A phenylalanine on a beta strand lies at the heart of this site, where several loops of a nanobody (VHH) converge on it. The target is an FAD linked oxidase N-terminal domain-containing protein from a marine sediment metagenome, possibly just one domain of it.

Target sequence: MSGIKVTLHRIPNDEVLPIIRVFEQANYWEFLVNSAKTTNLRIVGGGTGYNLLAEFAADAVESVEFI

Starting nanobody: QVQLQESGGGLVQAGGSLRLSCAASGNTFNVKIMGWYRQAPGKERELVASIFVGGLTSYADSVKGRFTISRDNAKNTVYLQMNSLKPEDTAVYYCAAIDADYGIVRPGEEEFVDYWGQGTQVTVSS

The two are predicted to dock like this:
């Protein structure tokens, strides 16, 4: 099955509950390195044209994977 | 220019473990992503694992739970700990680095890789 799971870093005061976001319509991910030297993770969906489903600061993300 | 030096390959029995290392040297300031690709005989080279400078990781489905990528930023070195090895893991493993100043990068697409190591053979026997 296609889809992408993003695991975010846990919140310090709620350390046992990782935040997981799942994008069942996602096709791939990419990184955007900004001119301000920060990096975003972009989750891109299917269909015609560019279909941005979500964007995260890369520093907030623990892992990204296909499911 | 960035130079990548791999080590740690070899012959191992199925179920065994190996640890690969890749030291990066040269102008590493803009190296945002490092990772490992592998190429089995007669197959396309495929991404195994990647790690972003901030720690974000990604793994191929076939190695999840068995392989762990890690990074020592002080040494500019990445490691691939390979546990529970299978004969199908047999391949030449290549260290890869992506030097990104600005723009879009897709680590799973090898045309985005700026620097390659020379490769190290991993052979897993039954």
């Amino acid at each position: 099955m296609s889809g992408i799971k993003v695991t975010l870093h846990r919140i310090p005061n709620d350390e046992v509950l990782p935040i997981i976001r799942v994008f069942e319509q996602a096709n791939y991910w990419e990184f955007l390195v900004n001119s301000a030297k920060t990096t975003n993770l972009r989750i891109v969906g299917g269909g015609t044209g560019y279909n941005l489903l979500a964007e995260f600061a890369a520093d907030a993300v623990e892992s990204v994977e296909f499911i | 220019q960035v130079q990548l030096q791999e080590s740690g390959g070899g012959l191992v029995q199925a179920g065994g473990s190996l640890r690969l290392s890749c030291a990066a040297s040269g102008n590493t300031f803009n190296v945002k992503i490092m990772g490992w690709y592998r190429q089995a005989p007669g197959k396309e080279r495929e991404l195994v694992a990647s790690i972003f400078v901030g720690g974000l990781t990604s793994y191929a489905d076939s190695v999840k739970g068995r392989f762990t990528i890690s990074r020592d930023n002080a040494k500019n070195t990445v490691y691939l700990q390979m546990n529970s090895l299978k004969p199908e893991d047999t391949a030449v493993y290549y260290c890869a680095a992506i030097d990104a100043d600005y723009g879009i990068v897709r680590p799973g697409e090898e045309e985005f890789v700026d620097y390659w190591g020379q490769g190290t053979q991993v052979t897993v026997s039954s």

Every structure here is predicted, and each verdict on binding is computed from those structures rather than measured. Numbering runs sequentially along each chain and follows no antibody scheme. Each step makes substitutions in the parent, the best nanobody so far.

At the start, the target's F31 is contacted by the binder's I33 in CDR1, L56 in CDR2, and V105 and P107 in CDR3. Both CDR2 and CDR3 form backbone hydrogen bonds with target strands, and the framework's K64 makes a salt bridge with target E65.

The first step combines S58->N, Y102->N and V105->I. In CDR2, S58 hydrogen-bonds to the backbone of target V64. In CDR3, Y102 grazes target V33 and N34, and V105 pairs backbone to backbone with target F31. The modelled interface deteriorates sharply. No reliable pose emerges, so there are no new contacts to inspect and no way to single out a culprit.

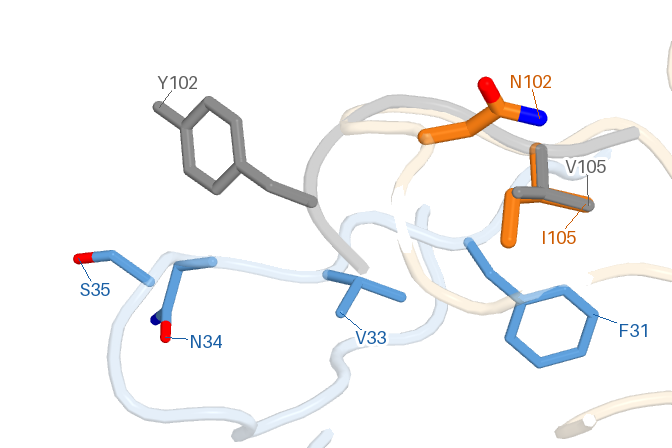
V105->I and Y102->N near target F31, V33, N34 and S35, with old side chains in gray, new ones in orange and target residues in blue. Each close-up shows one of several predicted models, with close polar atoms joined by dashes; the description keeps to bonds found in a majority of the models.

Next come L56->P, D101->E, Y102->W and R106->K. L56 rests against target F31 and V61, while D101 and Y102 only brush target V33 and N34. R106 lies against target Y28 and forms a salt bridge with target E30. Predicted affinity is far lower, and the binder's placement becomes uncertain. Proline may distort CDR2, or lysine may be a poor stand-in for arginine's broad, flat charged group, but these effects cannot be separated.

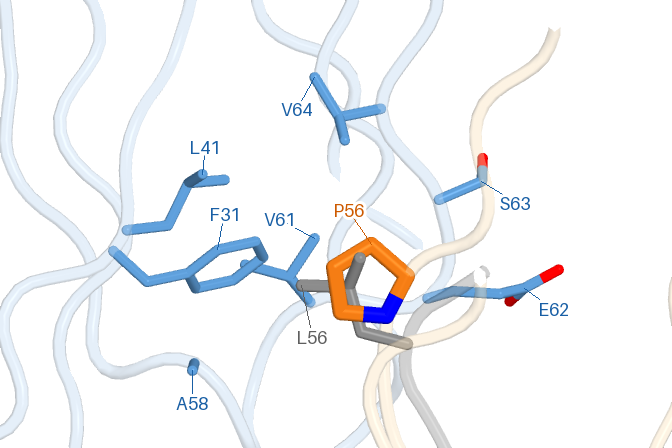
L56->P beside target F31, L41, A58 and V61 to V64.

The third step makes G54->K, G103->L and I104->A. G54 in CDR2 lightly touches target D59. In CDR3, G103 pairs its backbone with target V33, and I104 packs against target E30 and L32. The set is predicted to destabilize the complex severely, leaving no dependable pose. Adding bulk at the glycines and removing it at 104 are both plausible causes.

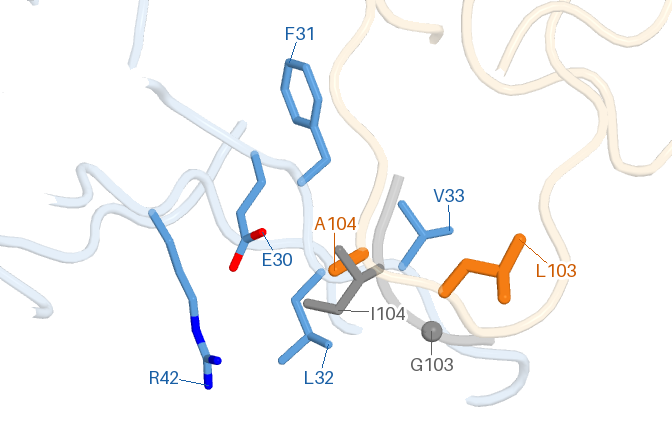
I104->A and G103->L with target E30 to V33 and R42.

Step four joins G54->Y and S58->Y with R106->K and P107->L. The old residues meet target D59 (faintly), the V64 backbone, Y28 and E30, and F31, respectively. Together the substitutions are predicted to be strongly deleterious. The model cannot settle on a binding mode, and with both loops altered, the result says little about any one position.

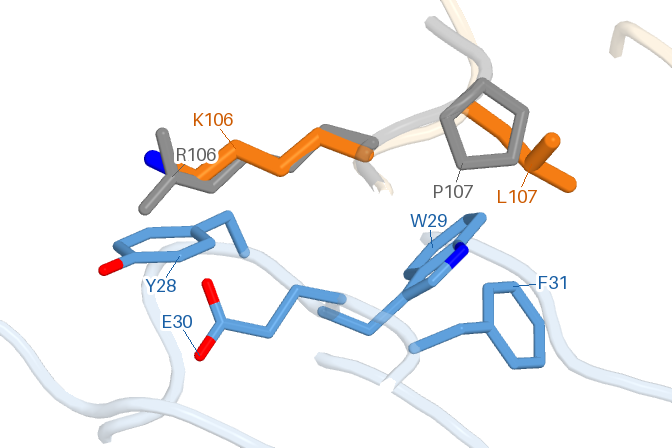
R106->K and P107->L along target Y28 to F31.

Step five is I104->F alone, replacing the side chain that lies against target E30 and L32. Predicted affinity is lower, and no trustworthy pose is found. Both residues are hydrophobic, so the position probably asks for a particular shape that a flat aromatic ring does not supply.

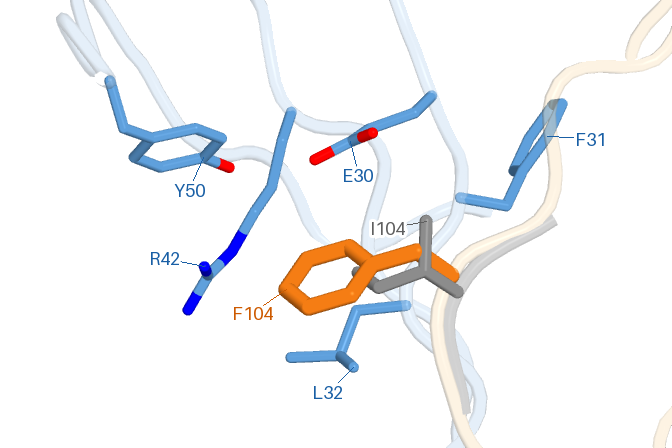
I104->F among target E30, F31, L32, R42 and Y50.

The sixth step brings I33->M, G54->A, S58->R and I104->L. I33 packs against target F31, G54 skims target D59, S58 bonds to the target's V64 backbone, and I104 contacts target E30 and L32. The modelled interface deteriorates greatly, with no credible placement. Alanine, phenylalanine and leucine at 104 have now all appeared in poorer designs. This could reflect a preference for beta-branched isoleucine in an extended backbone, though only phenylalanine was tested alone.

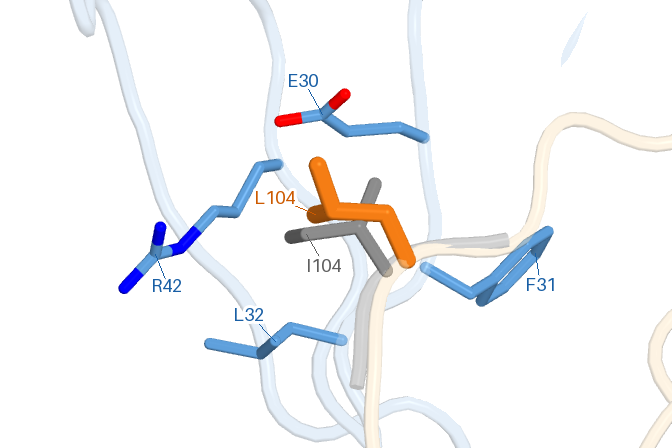
I104->L near target E30, F31, L32 and R42.

Step seven makes M34->R in CDR1 and D99->E, Y102->E and G108->R in CDR3. Y102 has only glancing contact with target V33 and N34, and the other residues have no consistent target partner. The combination is predicted to stabilize the complex, and it becomes the parent. E102 now packs against target S35, R108 lies against target W29 and F66, and the unchanged D101 gains a backbone hydrogen bond to target K37. Arginine's long, flat-tipped side chain suits aromatic surfaces, and glutamate may suit the polar patch near target K37. The binder's R34 and E99 make no lasting contact, and no substitution can be credited individually.

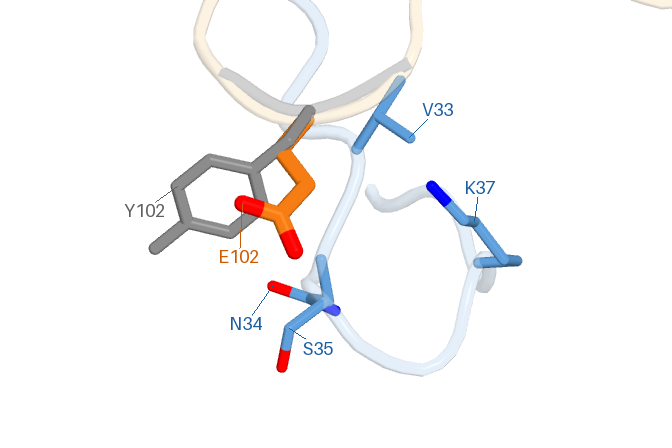
Y102->E beside target V33, N34, S35 and K37.

From this parent, step eight tries F52->Y, E99->D, E102->N and R108->G. F52 in CDR2 sits against target T39 and A58, E99 has no stable partner, E102 meets target S35, and R108 covers target W29 and F66. Predicted affinity is lower. Y52 adds contact with target F31 and a hydrogen bond to target T39, and the binder's K32 reaches target V33. However, G108 loses the aromatic patch, N102 only grazes its neighbours, and D101 loses its bond to target K37. The CDR3 losses probably outweigh any gain.

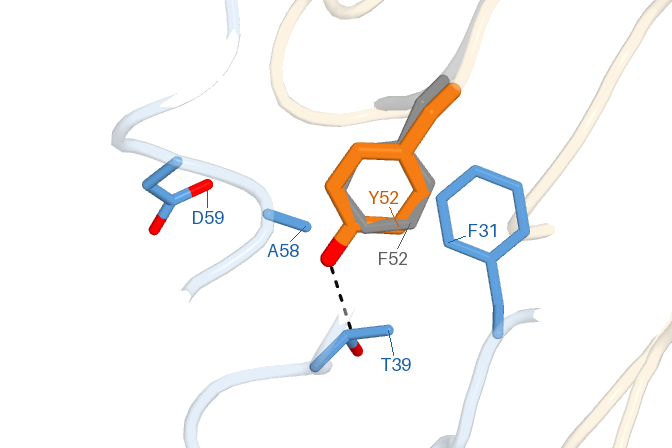
F52->Y with target F31, T39, A58 and D59.

Step nine combines L56->F, G103->I and R108->S. In the parent, L56 nestles against target F31, V61 and S63, G103 pairs with the backbone of target V33, and R108 rests on target W29 and F66. A large drop in predicted affinity follows, and the pose is no longer well defined. Crowding at 56 or 103 could be responsible, as could a serine too short to reach the aromatic rings.

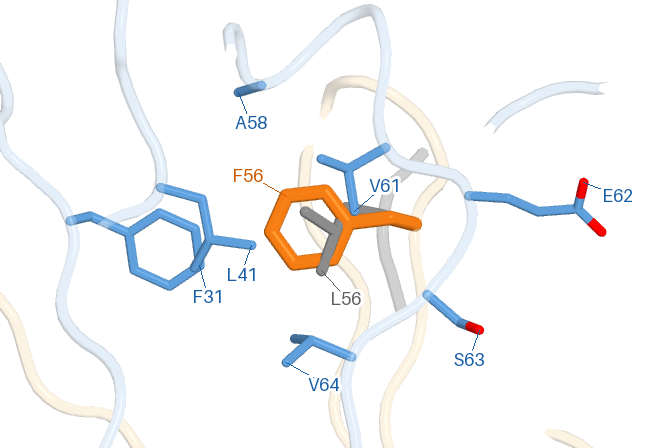
L56->F facing target F31, L41, A58 and V61 to V64.

The tenth step isolates G103->P, at the residue whose backbone pairs with target V33. This is predicted to be highly deleterious, and no convincing complex forms in the model. Proline restricts the backbone and has no amide hydrogen to donate. Since leucine and isoleucine here also belonged to much poorer designs, the broader inference is that this pairing needs glycine's small size or flexibility.

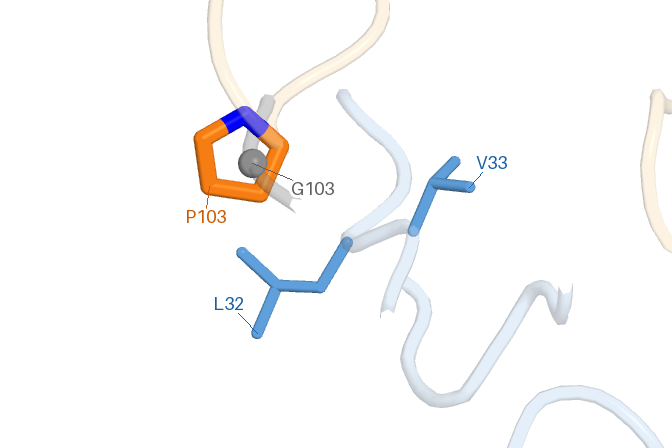
G103->P next to target L32 and V33.

Step eleven makes F52->L, T57->S, S58->D and R106->H. F52 contacts target T39 and A58, T57 pairs its backbone with target E62 and V64, and S58 bonds to the target's V64 backbone. R106 meets target Y28 and E30. The modelled interface deteriorates. S57 keeps the backbone pairing, but L52 trades its partners for target F31, and D58 touches target W29 while losing the hydrogen bond. H106 hydrogen-bonds to target E30, without the salt bridge or the contact with target Y28. Shorter reach at 52 and lost charge at 106 are both likely contributors.

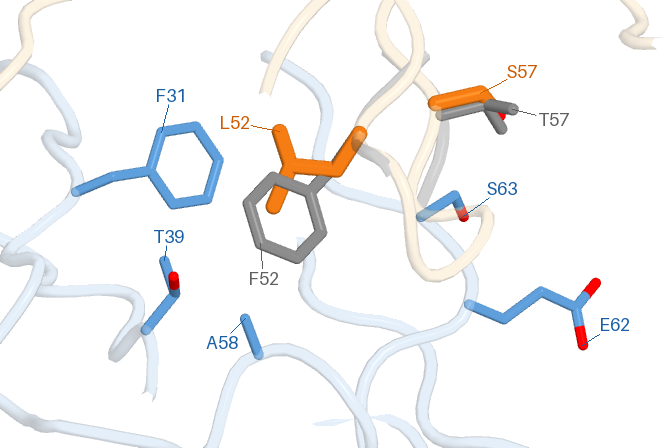
T57->S and F52->L with target F31, T39, A58, E62 and S63.

Step twelve takes F52->Y by itself, adding a hydroxyl to the ring that rests on target T39 and A58. Predicted affinity is higher, and this design becomes the parent. Y52 keeps both contacts, also packs against target F31, and hydrogen-bonds to target T39. Tyrosine appears to suit a spot where a polar threonine borders hydrophobic surface. The same substitution was present in step eight, which shows how a useful change can be masked by its companions.

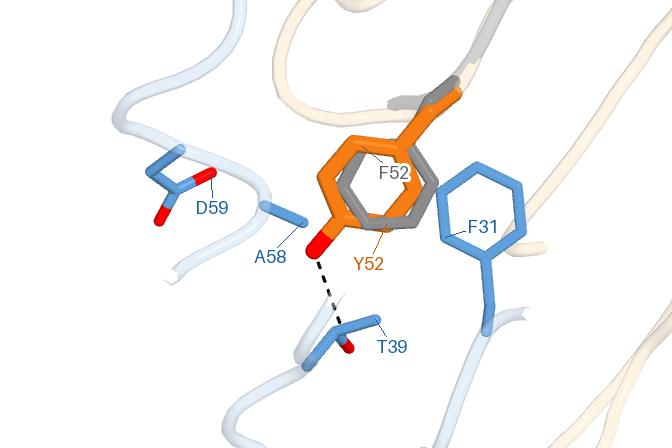
F52->Y as a single substitution, near target F31, T39, A58 and D59.

Step thirteen is G54->M, at the glycine that just brushes target D59. It is predicted to destabilize the complex markedly, and the pose becomes unreliable. Lysine, tyrosine and even alanine here also appeared in much poorer designs, though never alone. Glycine may allow a CDR2 turn that other residues strain, so sparse contact does not mean a position is free to vary.

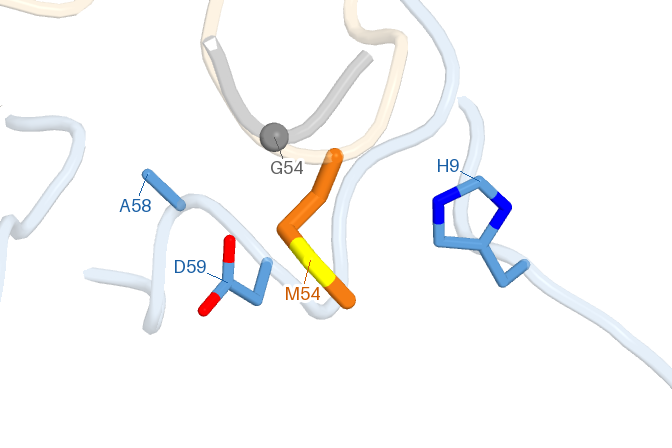
G54->M overlaid on the parent's pose, with target H9, A58 and D59.

In step fourteen, L56->I rearranges the side chain that packs against target F31, V61 and S63. Predicted affinity is much lower. I56 retains those partners and adds target A58, so the contacts do not explain the result. Given the earlier designs with proline and phenylalanine, leucine's exact shape may matter.

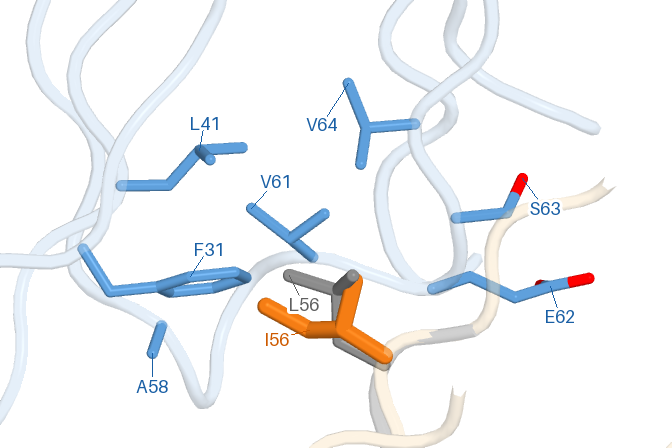
L56->I among target F31, L41, A58 and V61 to V64.

Step fifteen makes F112->Y at a CDR3 residue with no persistent target contact. The substitution is predicted to be essentially neutral, and the parent is kept. Y112 also stays clear of the target, which presumably leaves its hydroxyl with nothing to contribute.

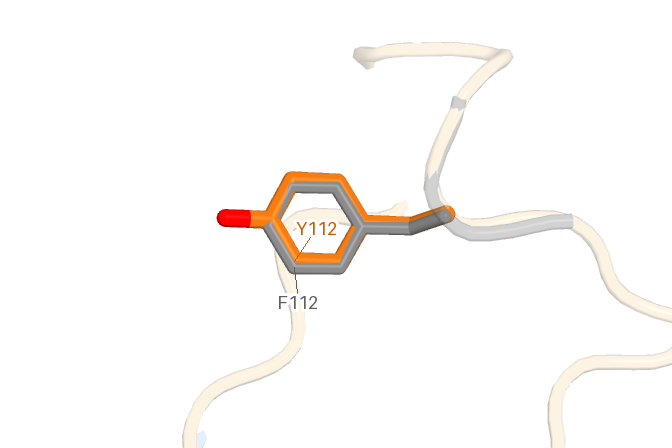
F112->Y, with no target residue near enough to draw.

Step sixteen combines S58->Y, A100->L and E110->P. S58 packs against target V64 and bonds to its backbone. In CDR3, A100 touches target V33, and E110 has no regular partner. The modelled interface improves, and all three substitutions are kept. Y58 gives up the hydrogen bond but spreads across target W29, V64 and F66. L100 stays on target V33, and P110 remains out of contact.

Elsewhere in the binder, L56 gains target L41, P107 gains target W29, and E102 bonds to the backbone of target S35. Y52 loses its hydrogen bond to target T39, while L56 and I104 release target S63 and L32, respectively. Covering the aromatic patch is a plausible source of the gain, but the substitutions were not separated, and Y58 also appeared in the much poorer design of step four.

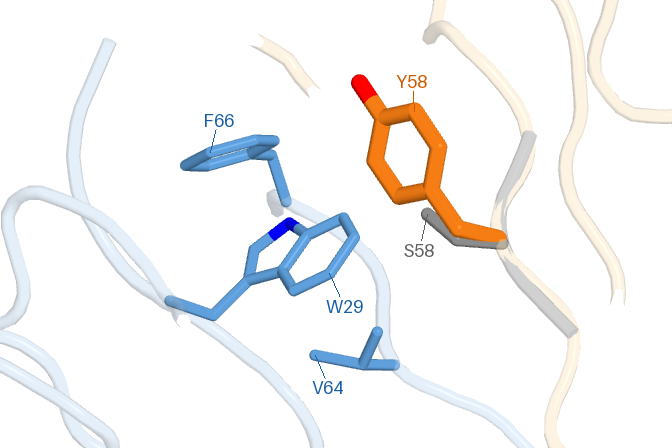
S58->Y against target W29, V64 and F66.

This design is the best overall, with a confidently modelled interface and far higher predicted affinity than the start. It carries M34->R, F52->Y, S58->Y, D99->E, A100->L, Y102->E, G108->R and E110->P.

Final nanobody: QVQLQESGGGLVQAGGSLRLSCAASGNTFNVKIRGWYRQAPGKERELVASIYVGGLTYYADSVKGRFTISRDNAKNTVYLQMNSLKPEDTAVYYCAAIELDEGIVRPREPEFVDYWGQGTQVTVSS

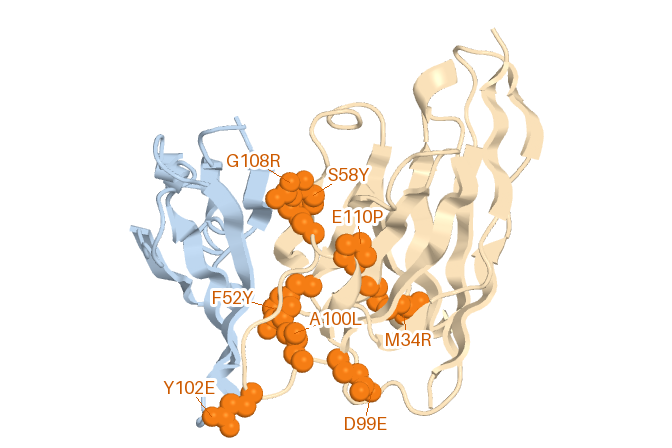
The whole final complex, with the target in pale blue, the binder in pale orange and side chains that differ from the start as orange spheres.

The predictions favor a binder that pairs its backbone with the target on both sides of the site: T57 with target E62 and V64, and G103 and V105 with target V33 and F31. Hydrophobic side chains from the binder's I33, Y52, L56 and P107 surround target F31, and tyrosine at 52 is the one gain shown in isolation. Long or aromatic side chains, here R108 and Y58, cover target W29 and F66. Charges are complementary, with the binder's R106, K64 and D101 meeting target E30, E65 and K37, while the binder's E102 engages the loop at target S35.

The predictions disfavor replacing the binder's glycines at 54 and 103, reshaping L56 or enlarging I104 to an aromatic ring. Less certainly, because these changes came in groups, they also disfavor shortening the arginines at 106 and 108. The modelled site rewards keeping that closely fitted core and adding contacts around its rim.